User: The target is a MoaD/ThiS family protein from a Gemmatimonadaceae bacterium.

Target sequence: MITIELPRSLIGPNDKGTIVLQENFRTVGDAIRALETHTPAAIDSVLDERGNLRQHVNVFLNAENTRFLNGLDTPAPDGSRIFVIGAISGG

Starting minibinder: SNQDKMALAESLLANARALIKMHGIKSKRIKRMLRDAEAHHRRLARDGEVTAREVRSLMESVLEVFRGINPAVEEIEAAANQ

The predicted pose of the binder on its target:
Amino acid sequence: MITIELPRSLIGPNDKGTIVLQENFRTVGDAIRALETHTPAAIDSVLDERGNLRQHVNVFLNAENTRFLNGLDTPAPDGSRIFVIGAISGG
Amino acid sequence: SNQDKMALAESLLANARALIKMHGIKSKRIKRMLRDAEAHHRRLARDGEVTAREVRSLMESVLEVFRGINPAVEEIEAAANQ
Repeated sequence: MITIELPRSLIGPNDKGTIVLQENFRTVGDAIRALETHTPAAIDSVLDERGNLRQHVNVFLNAENTRFLNGLDTPAPDGSRIFVIGAISGG
Repeated sequence: SNQDKMALAESLLANARALIKMHGIKSKRIKRMLRDAEAHHRRLARDGEVTAREVRSLMESVLEVFRGINPAVEEIEAAANQ
């Protein structure tokens, strides 16, 4: 079971911001790609057409930014919480 | 670097504040969580030299604000759809 927190800046009106995935995933990237079936519109805000994170999108695994780990290949243990946050404003 | 993480935390706090205003979130608990996280950031920024543990603790508090915003917005949107 993996929980993904999507902030309101990345999702549309009436979309759920907290997605609980009952499956097991090997990596953070696999969990994020599973959003396709739950919130298809949100996936385009997170990943580009090549499957990479869009610029200014941050992915945290239990408060660690995955860019300081293995990026989307970072292992995602059962029970993990993943935050996907766009830092669109700023300099 | 820990300074890059501090700058990110500042940007995320500004984002959270904007979301609270945009959605009209009136929750005193969420607003307090935001103020506490902002004060935490200011304290660490004032010290000039932060440890990885301190930055991680700050980021945890920032992410908890975002975690609270999601259900608050969903509740507001649900009420508007009645």

All structures and binding outcomes here are computed predictions, not measurements.

If I introduce S1T, L12F and N15S into the binder, does predicted binding go down?

Expert: Yes, it drops. F12 keeps leucine's contacts with target F60 and I85, but S15 loses the hydrogen bond to target G86's backbone, perhaps being too short. T1 makes no lasting contact. The starting design remains the template.

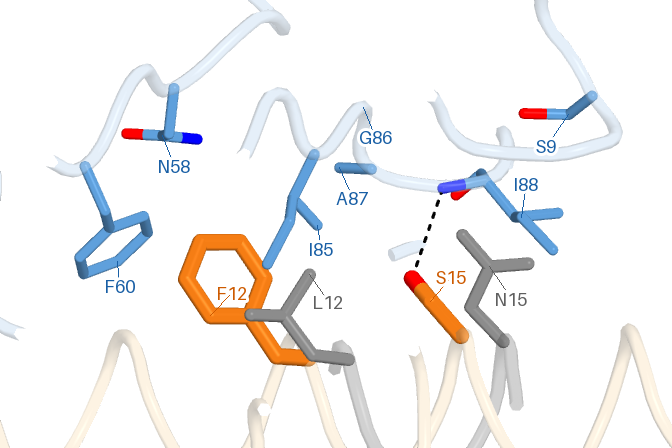
L12F and N15S near target F60, I85 and G86, with old side chains gray, new ones orange and target residues blue. Here and below, any dashes link polar atoms that lie close in one sampled model; some don't hold up in repeat predictions, and the text doesn't count them.

User: Any binding penalty from F66W?

Expert: Yes, a predicted penalty. F66, in helix 3, rests against target I85. Tryptophan may be too bulky there, though the variant's placement is uncertain.

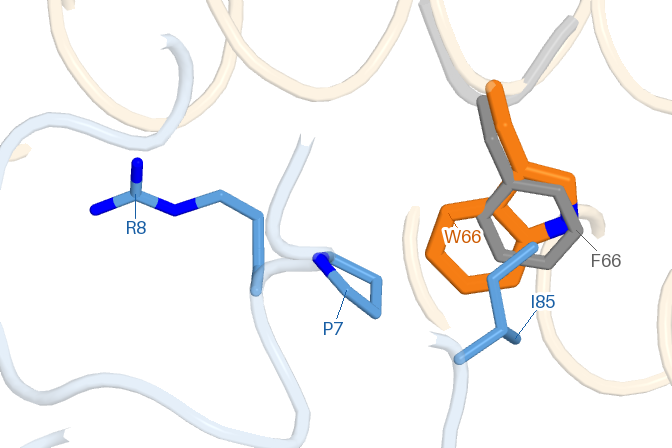
F66W overlaid on the earlier pose, near target R8 and I85.

User: Do E60L, L63P and E74P help or hurt?

Expert: They hurt predicted binding badly, leaving no reliable pose. Prolines probably disrupt helix 3, where L63 meets target F60, A63 and F83, and E74 pairs with target R8.

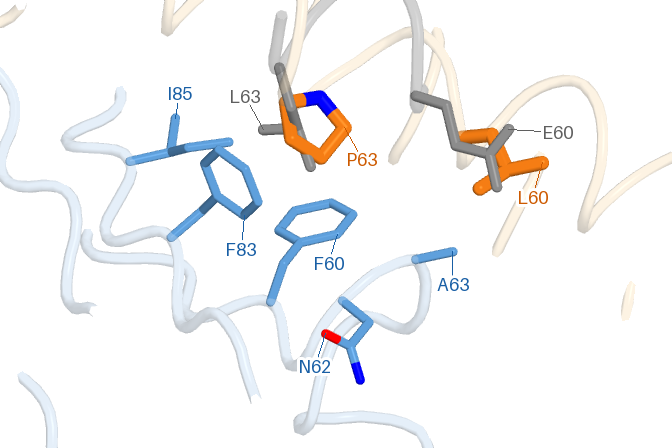
L63P and E60L near target F60, A63 and F83.

User: Could N15K weaken the interaction?

Expert: Yes, on this template it likely does. Lysine trades the bond to target G86 for packing on I88, while binder N70 loses its hydrogen bonds to target E5 and G17. That wider shift may be the cost.

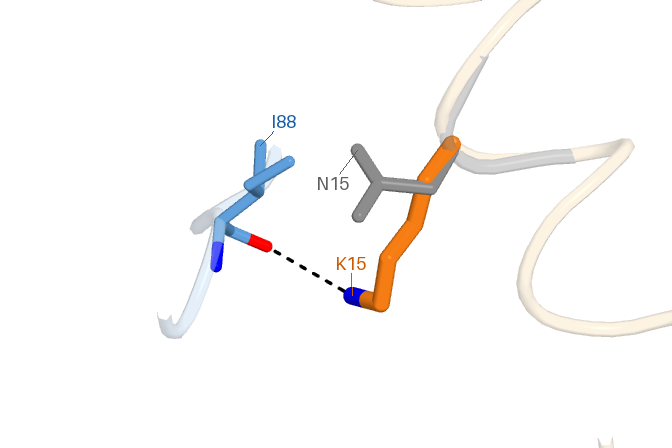
N15K beside target I88, with the old binder overlaid on the new pose.

User: Is the N15Q, H40R and N81A variant an improvement or a regression?

Expert: Neither; it is predicted to perform on par, so the template stays. Glutamine's amide preserves the bond to target G86, and position 40 is off the interface. N81's hydrogen bond to target N14 seems dispensable.

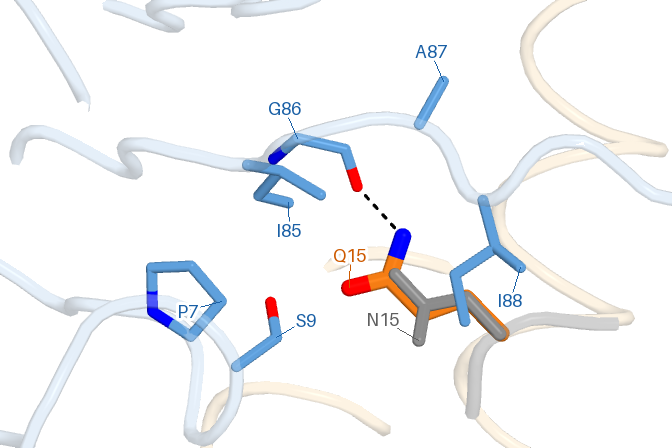
N15Q near target I85, G86 and A87.

User: With L19F, R56G and F66V, does binding go down?

Expert: Yes, the prediction drops sharply, with no clear docking. Glycine cannot make R56's salt bridge to target E64, and valine offers target I85 less surface than F66. L19 only grazed the target. Any of these swaps could be responsible.

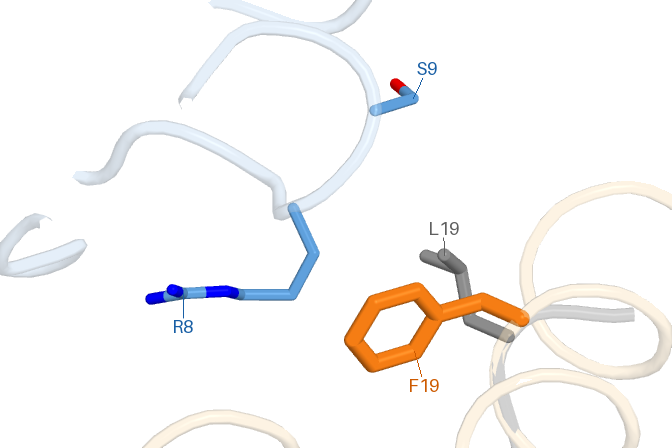
L19F overlaid on the earlier pose, near target R8 and S9.

User: Any penalty from R56K, I69L and E77D?

Expert: Yes, a modelled penalty. K56 loses the salt bridge to target E64, D77 loses the one to target R8, and L69 makes no lasting contact. The charges are preserved, so reach and shape may matter.

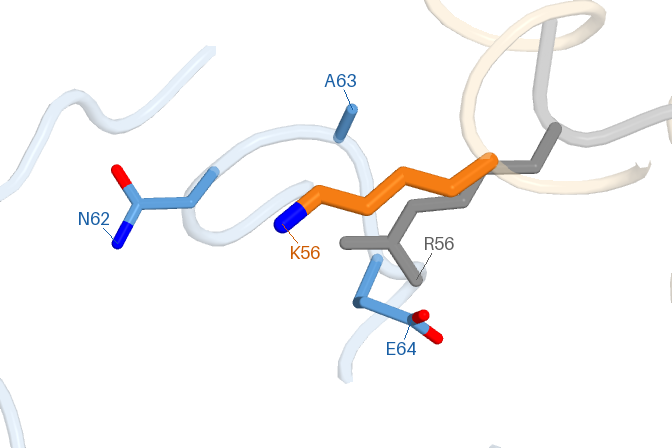
R56K near target N62, A63 and E64.

User: Do K5Y and E74D help or hurt?

Expert: They are predicted to hurt. Y5 keeps target F68 and adds a hydrogen bond to N65. The shorter D74 still pairs with target R8 but misses G17's backbone, and binder E77 and N81 let go of target N14, possibly outweighing the gain.

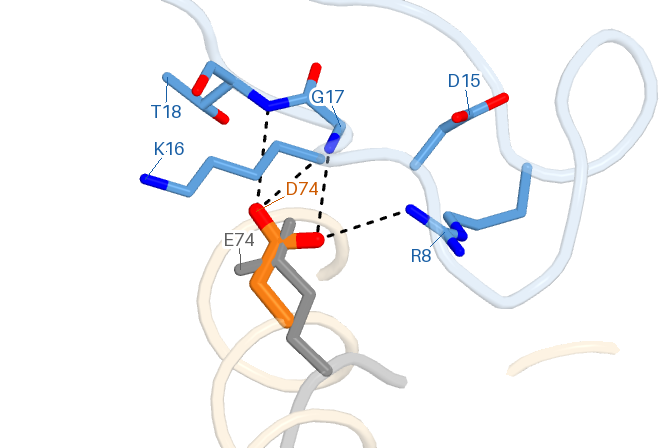
E74D near target R8 and G17.

User: Could L8R and E74R weaken the interaction?

Expert: Yes, likely by a lot, and no dependable pose emerges. One swap puts charge where L8 packs against target N58 and F60; the other replaces target R8's acidic partner with a like charge.

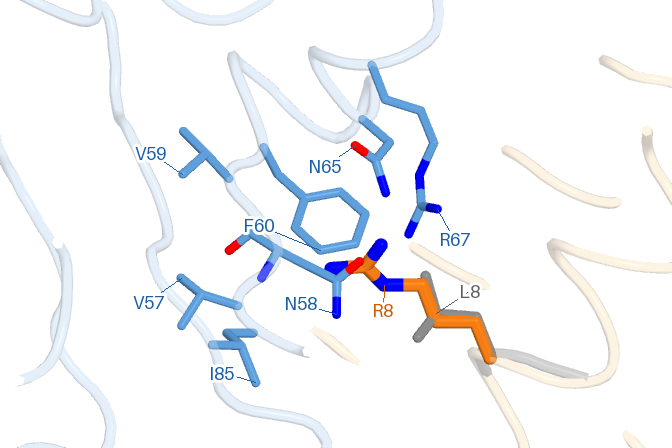
L8R overlaid on the earlier pose, near target N58 and F60.

User: Is L12E an improvement or a regression?

Expert: A predicted regression. Glutamate gains a hydrogen bond to target N58 and still touches F60 and I85, but burying charge against those hydrophobic residues is probably costly. Binder N70 also loses target E5 and G17.

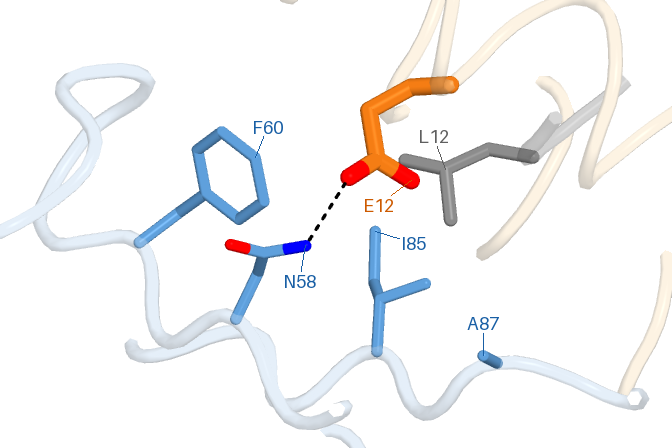
L12E near target N58, F60 and I85.

User: If I introduce L63A and E77M, does binding go down?

Expert: Yes, steeply in the prediction, and the placement is unresolved. Alanine would leave a gap against target F60 and F83, while methionine cannot form E77's salt bridge with target R8.

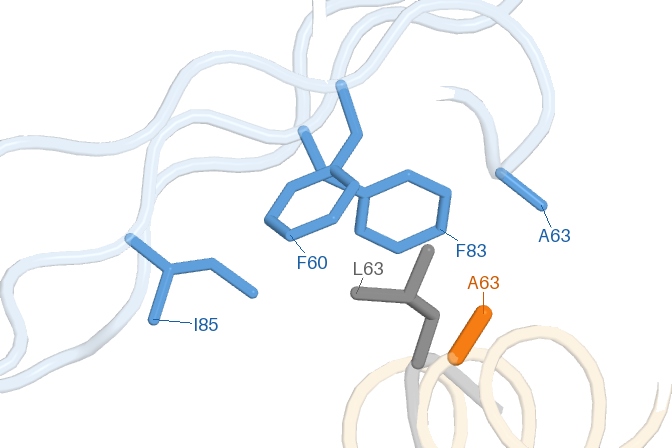
L63A overlaid on the earlier pose, near target F60, A63 and F83.

User: Any penalty from L63Y?

Expert: Yes, a predicted penalty, without a trustworthy pose. Leucine's spot among target F60, A63 and F83 seems to need a medium-sized hydrophobic side chain, and tyrosine may crowd it.

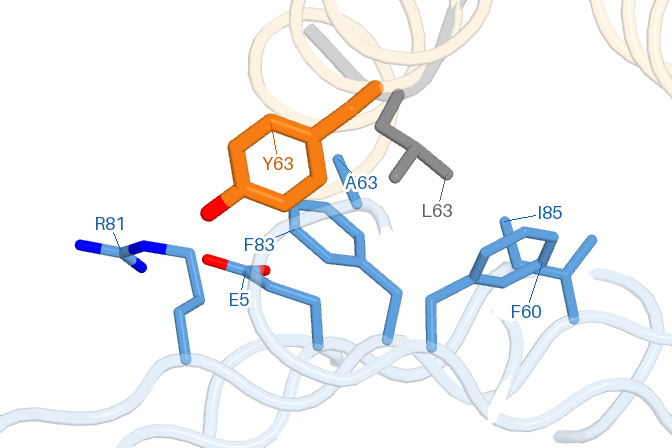
L63Y overlaid on the earlier pose, near target F60, A63 and F83.

User: Do I69R and E74K help or hurt?

Expert: They hurt predicted binding severely, and the model cannot settle on a placement. I69 brushed target R8 and E74 paired with it, so both new positive charges plausibly repel it.

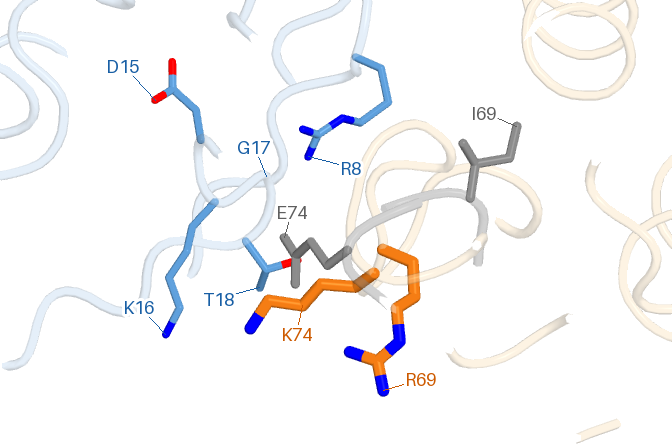
E74K and I69R overlaid on the earlier pose, near target R8 and G17.

User: Could L8M and K28P weaken the interaction?

Expert: Unlikely; it should stay similar, and the template is unchanged. Methionine keeps leucine's hydrophobic contact with target F60, touching N65 instead of N58. Position 28, in helix 2, is off the interface.

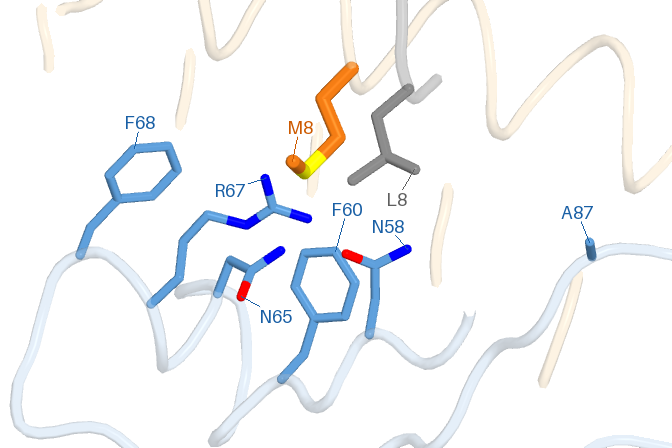
L8M near target N58, F60 and N65.

User: Are S61Q and P71K an improvement or a regression?

Expert: A predicted improvement, and this becomes the template. Neither position holds the target before or after, so direct contacts don't explain it; removing proline may steady helix 3. Binder D4, L19 and F66 gain packing on target F68, I88 and F83 respectively, while binder R56 loses its salt bridge and N70 loses hydrogen bonds.

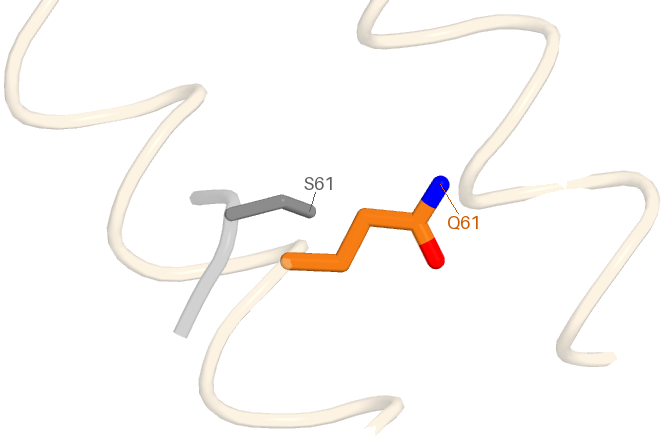
S61Q, with no target residue close enough to draw.

User: If I add R67Y, does binding go down?

Expert: No, predicted binding goes up, and the swap joins the template. Binder R67 paired with target E5 but sat near the positive R81. Tyrosine packs on target E5 and F83, presumably relieving that repulsion. Binder R56 regains its salt bridge, and K71 hydrogen-bonds to target T18.

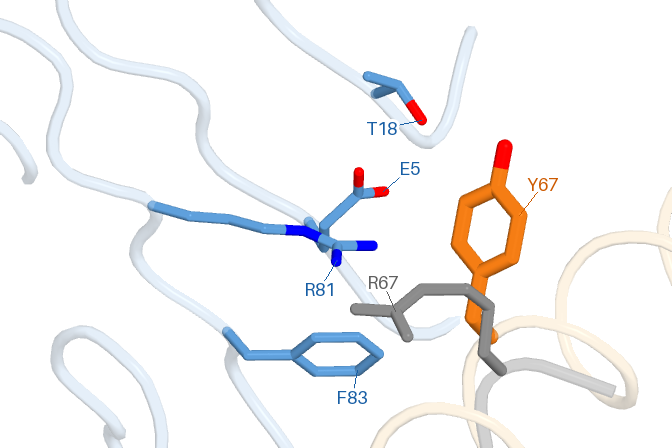
R67Y near target E5, R81 and F83.

User: Any penalty from N15K on this template?

Expert: None; it's a predicted bonus, and it is kept. Here N15 only packs on target I88, whereas lysine lies along I85, A87, I88 and G91 and hydrogen-bonds to the backbone of A87 and I88. Unlike in the earlier round, there is no G86 bond to sacrifice, which may explain the reversal.

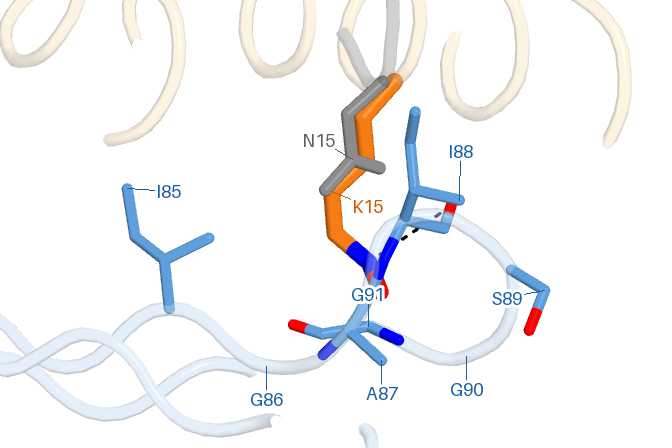
N15K near target I85, A87, I88 and G91.

User: Does K21Q help or hurt?

Expert: Neither, in the prediction. Both side chains at this helix 1 position stay off the target, and the template keeps K21.

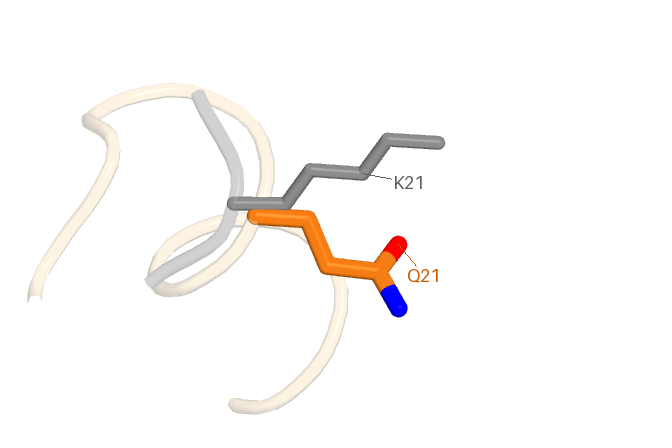
K21Q, with no target residue close enough to draw.

User: Could N2L, L12M and E60Y weaken the interaction?

Expert: Unlikely; they should strengthen it, and all are kept. Y60 retains glutamate's contact with target A63, adding packing on N62 and a hydrogen bond to its backbone. M12 stays on target F60 and trades I85 for I88, while L2 is off the interface. No swap can be credited alone.

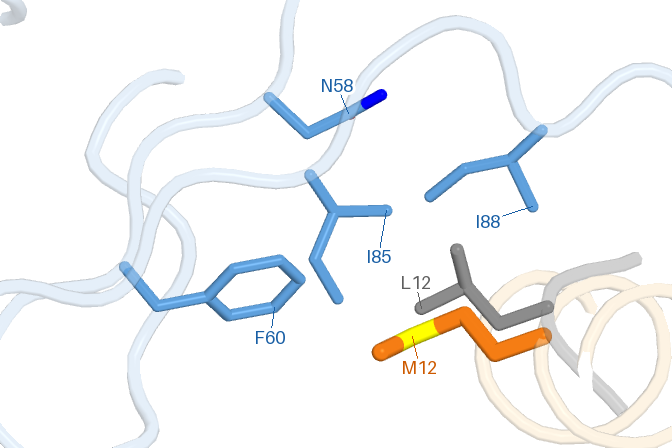
L12M near target F60, I85 and I88.

User: Which design is best overall, and what does this target want?

Expert: The latest template, carrying N2L, L12M, N15K, E60Y, S61Q, R67Y and P71K. It has a confidently modelled interface and is predicted to bind far better than the start.

Final sequence: SLQDKMALAESMLAKARALIKMHGIKSKRIKRMLRDAEAHHRRLARDGEVTAREVRSLMYQVLEVFYGINKAVEEIEAAANQ

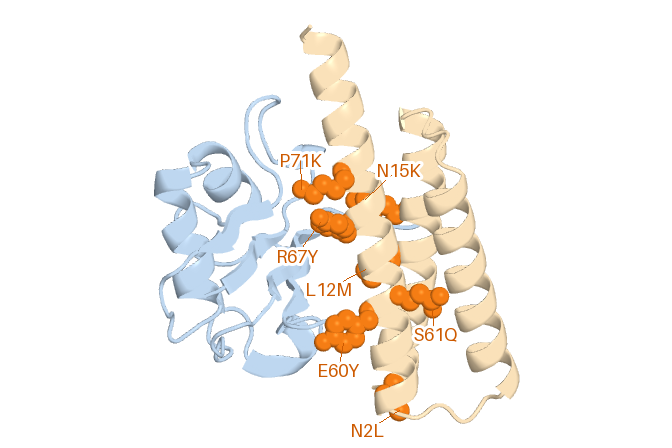
The final complex, with the target pale blue, the binder pale orange and changed side chains as orange spheres.

The predictions favor a hydrophobic core from helices 1 and 3 over target F60, F83, I85 and I88: leucine or methionine at binder positions 8 and 12, plus M59, L63 and F66. Around it, they favor binder Y67 against target E5 and F83, Y60 beside target N62, and R56 by target E64. K15 suits the backbone near target A87, though only once the swaps at 61, 67 and 71 are in. Glutamates at binder 74 and 77 complement target R8.

They disfavor charge at 8 or 12, larger rings at 63 or 66, and proline at helix 3's contact positions. Variants that shrink those core residues, shorten the glutamates or put positive charge near target R8 also fare worse, though each carries other swaps too.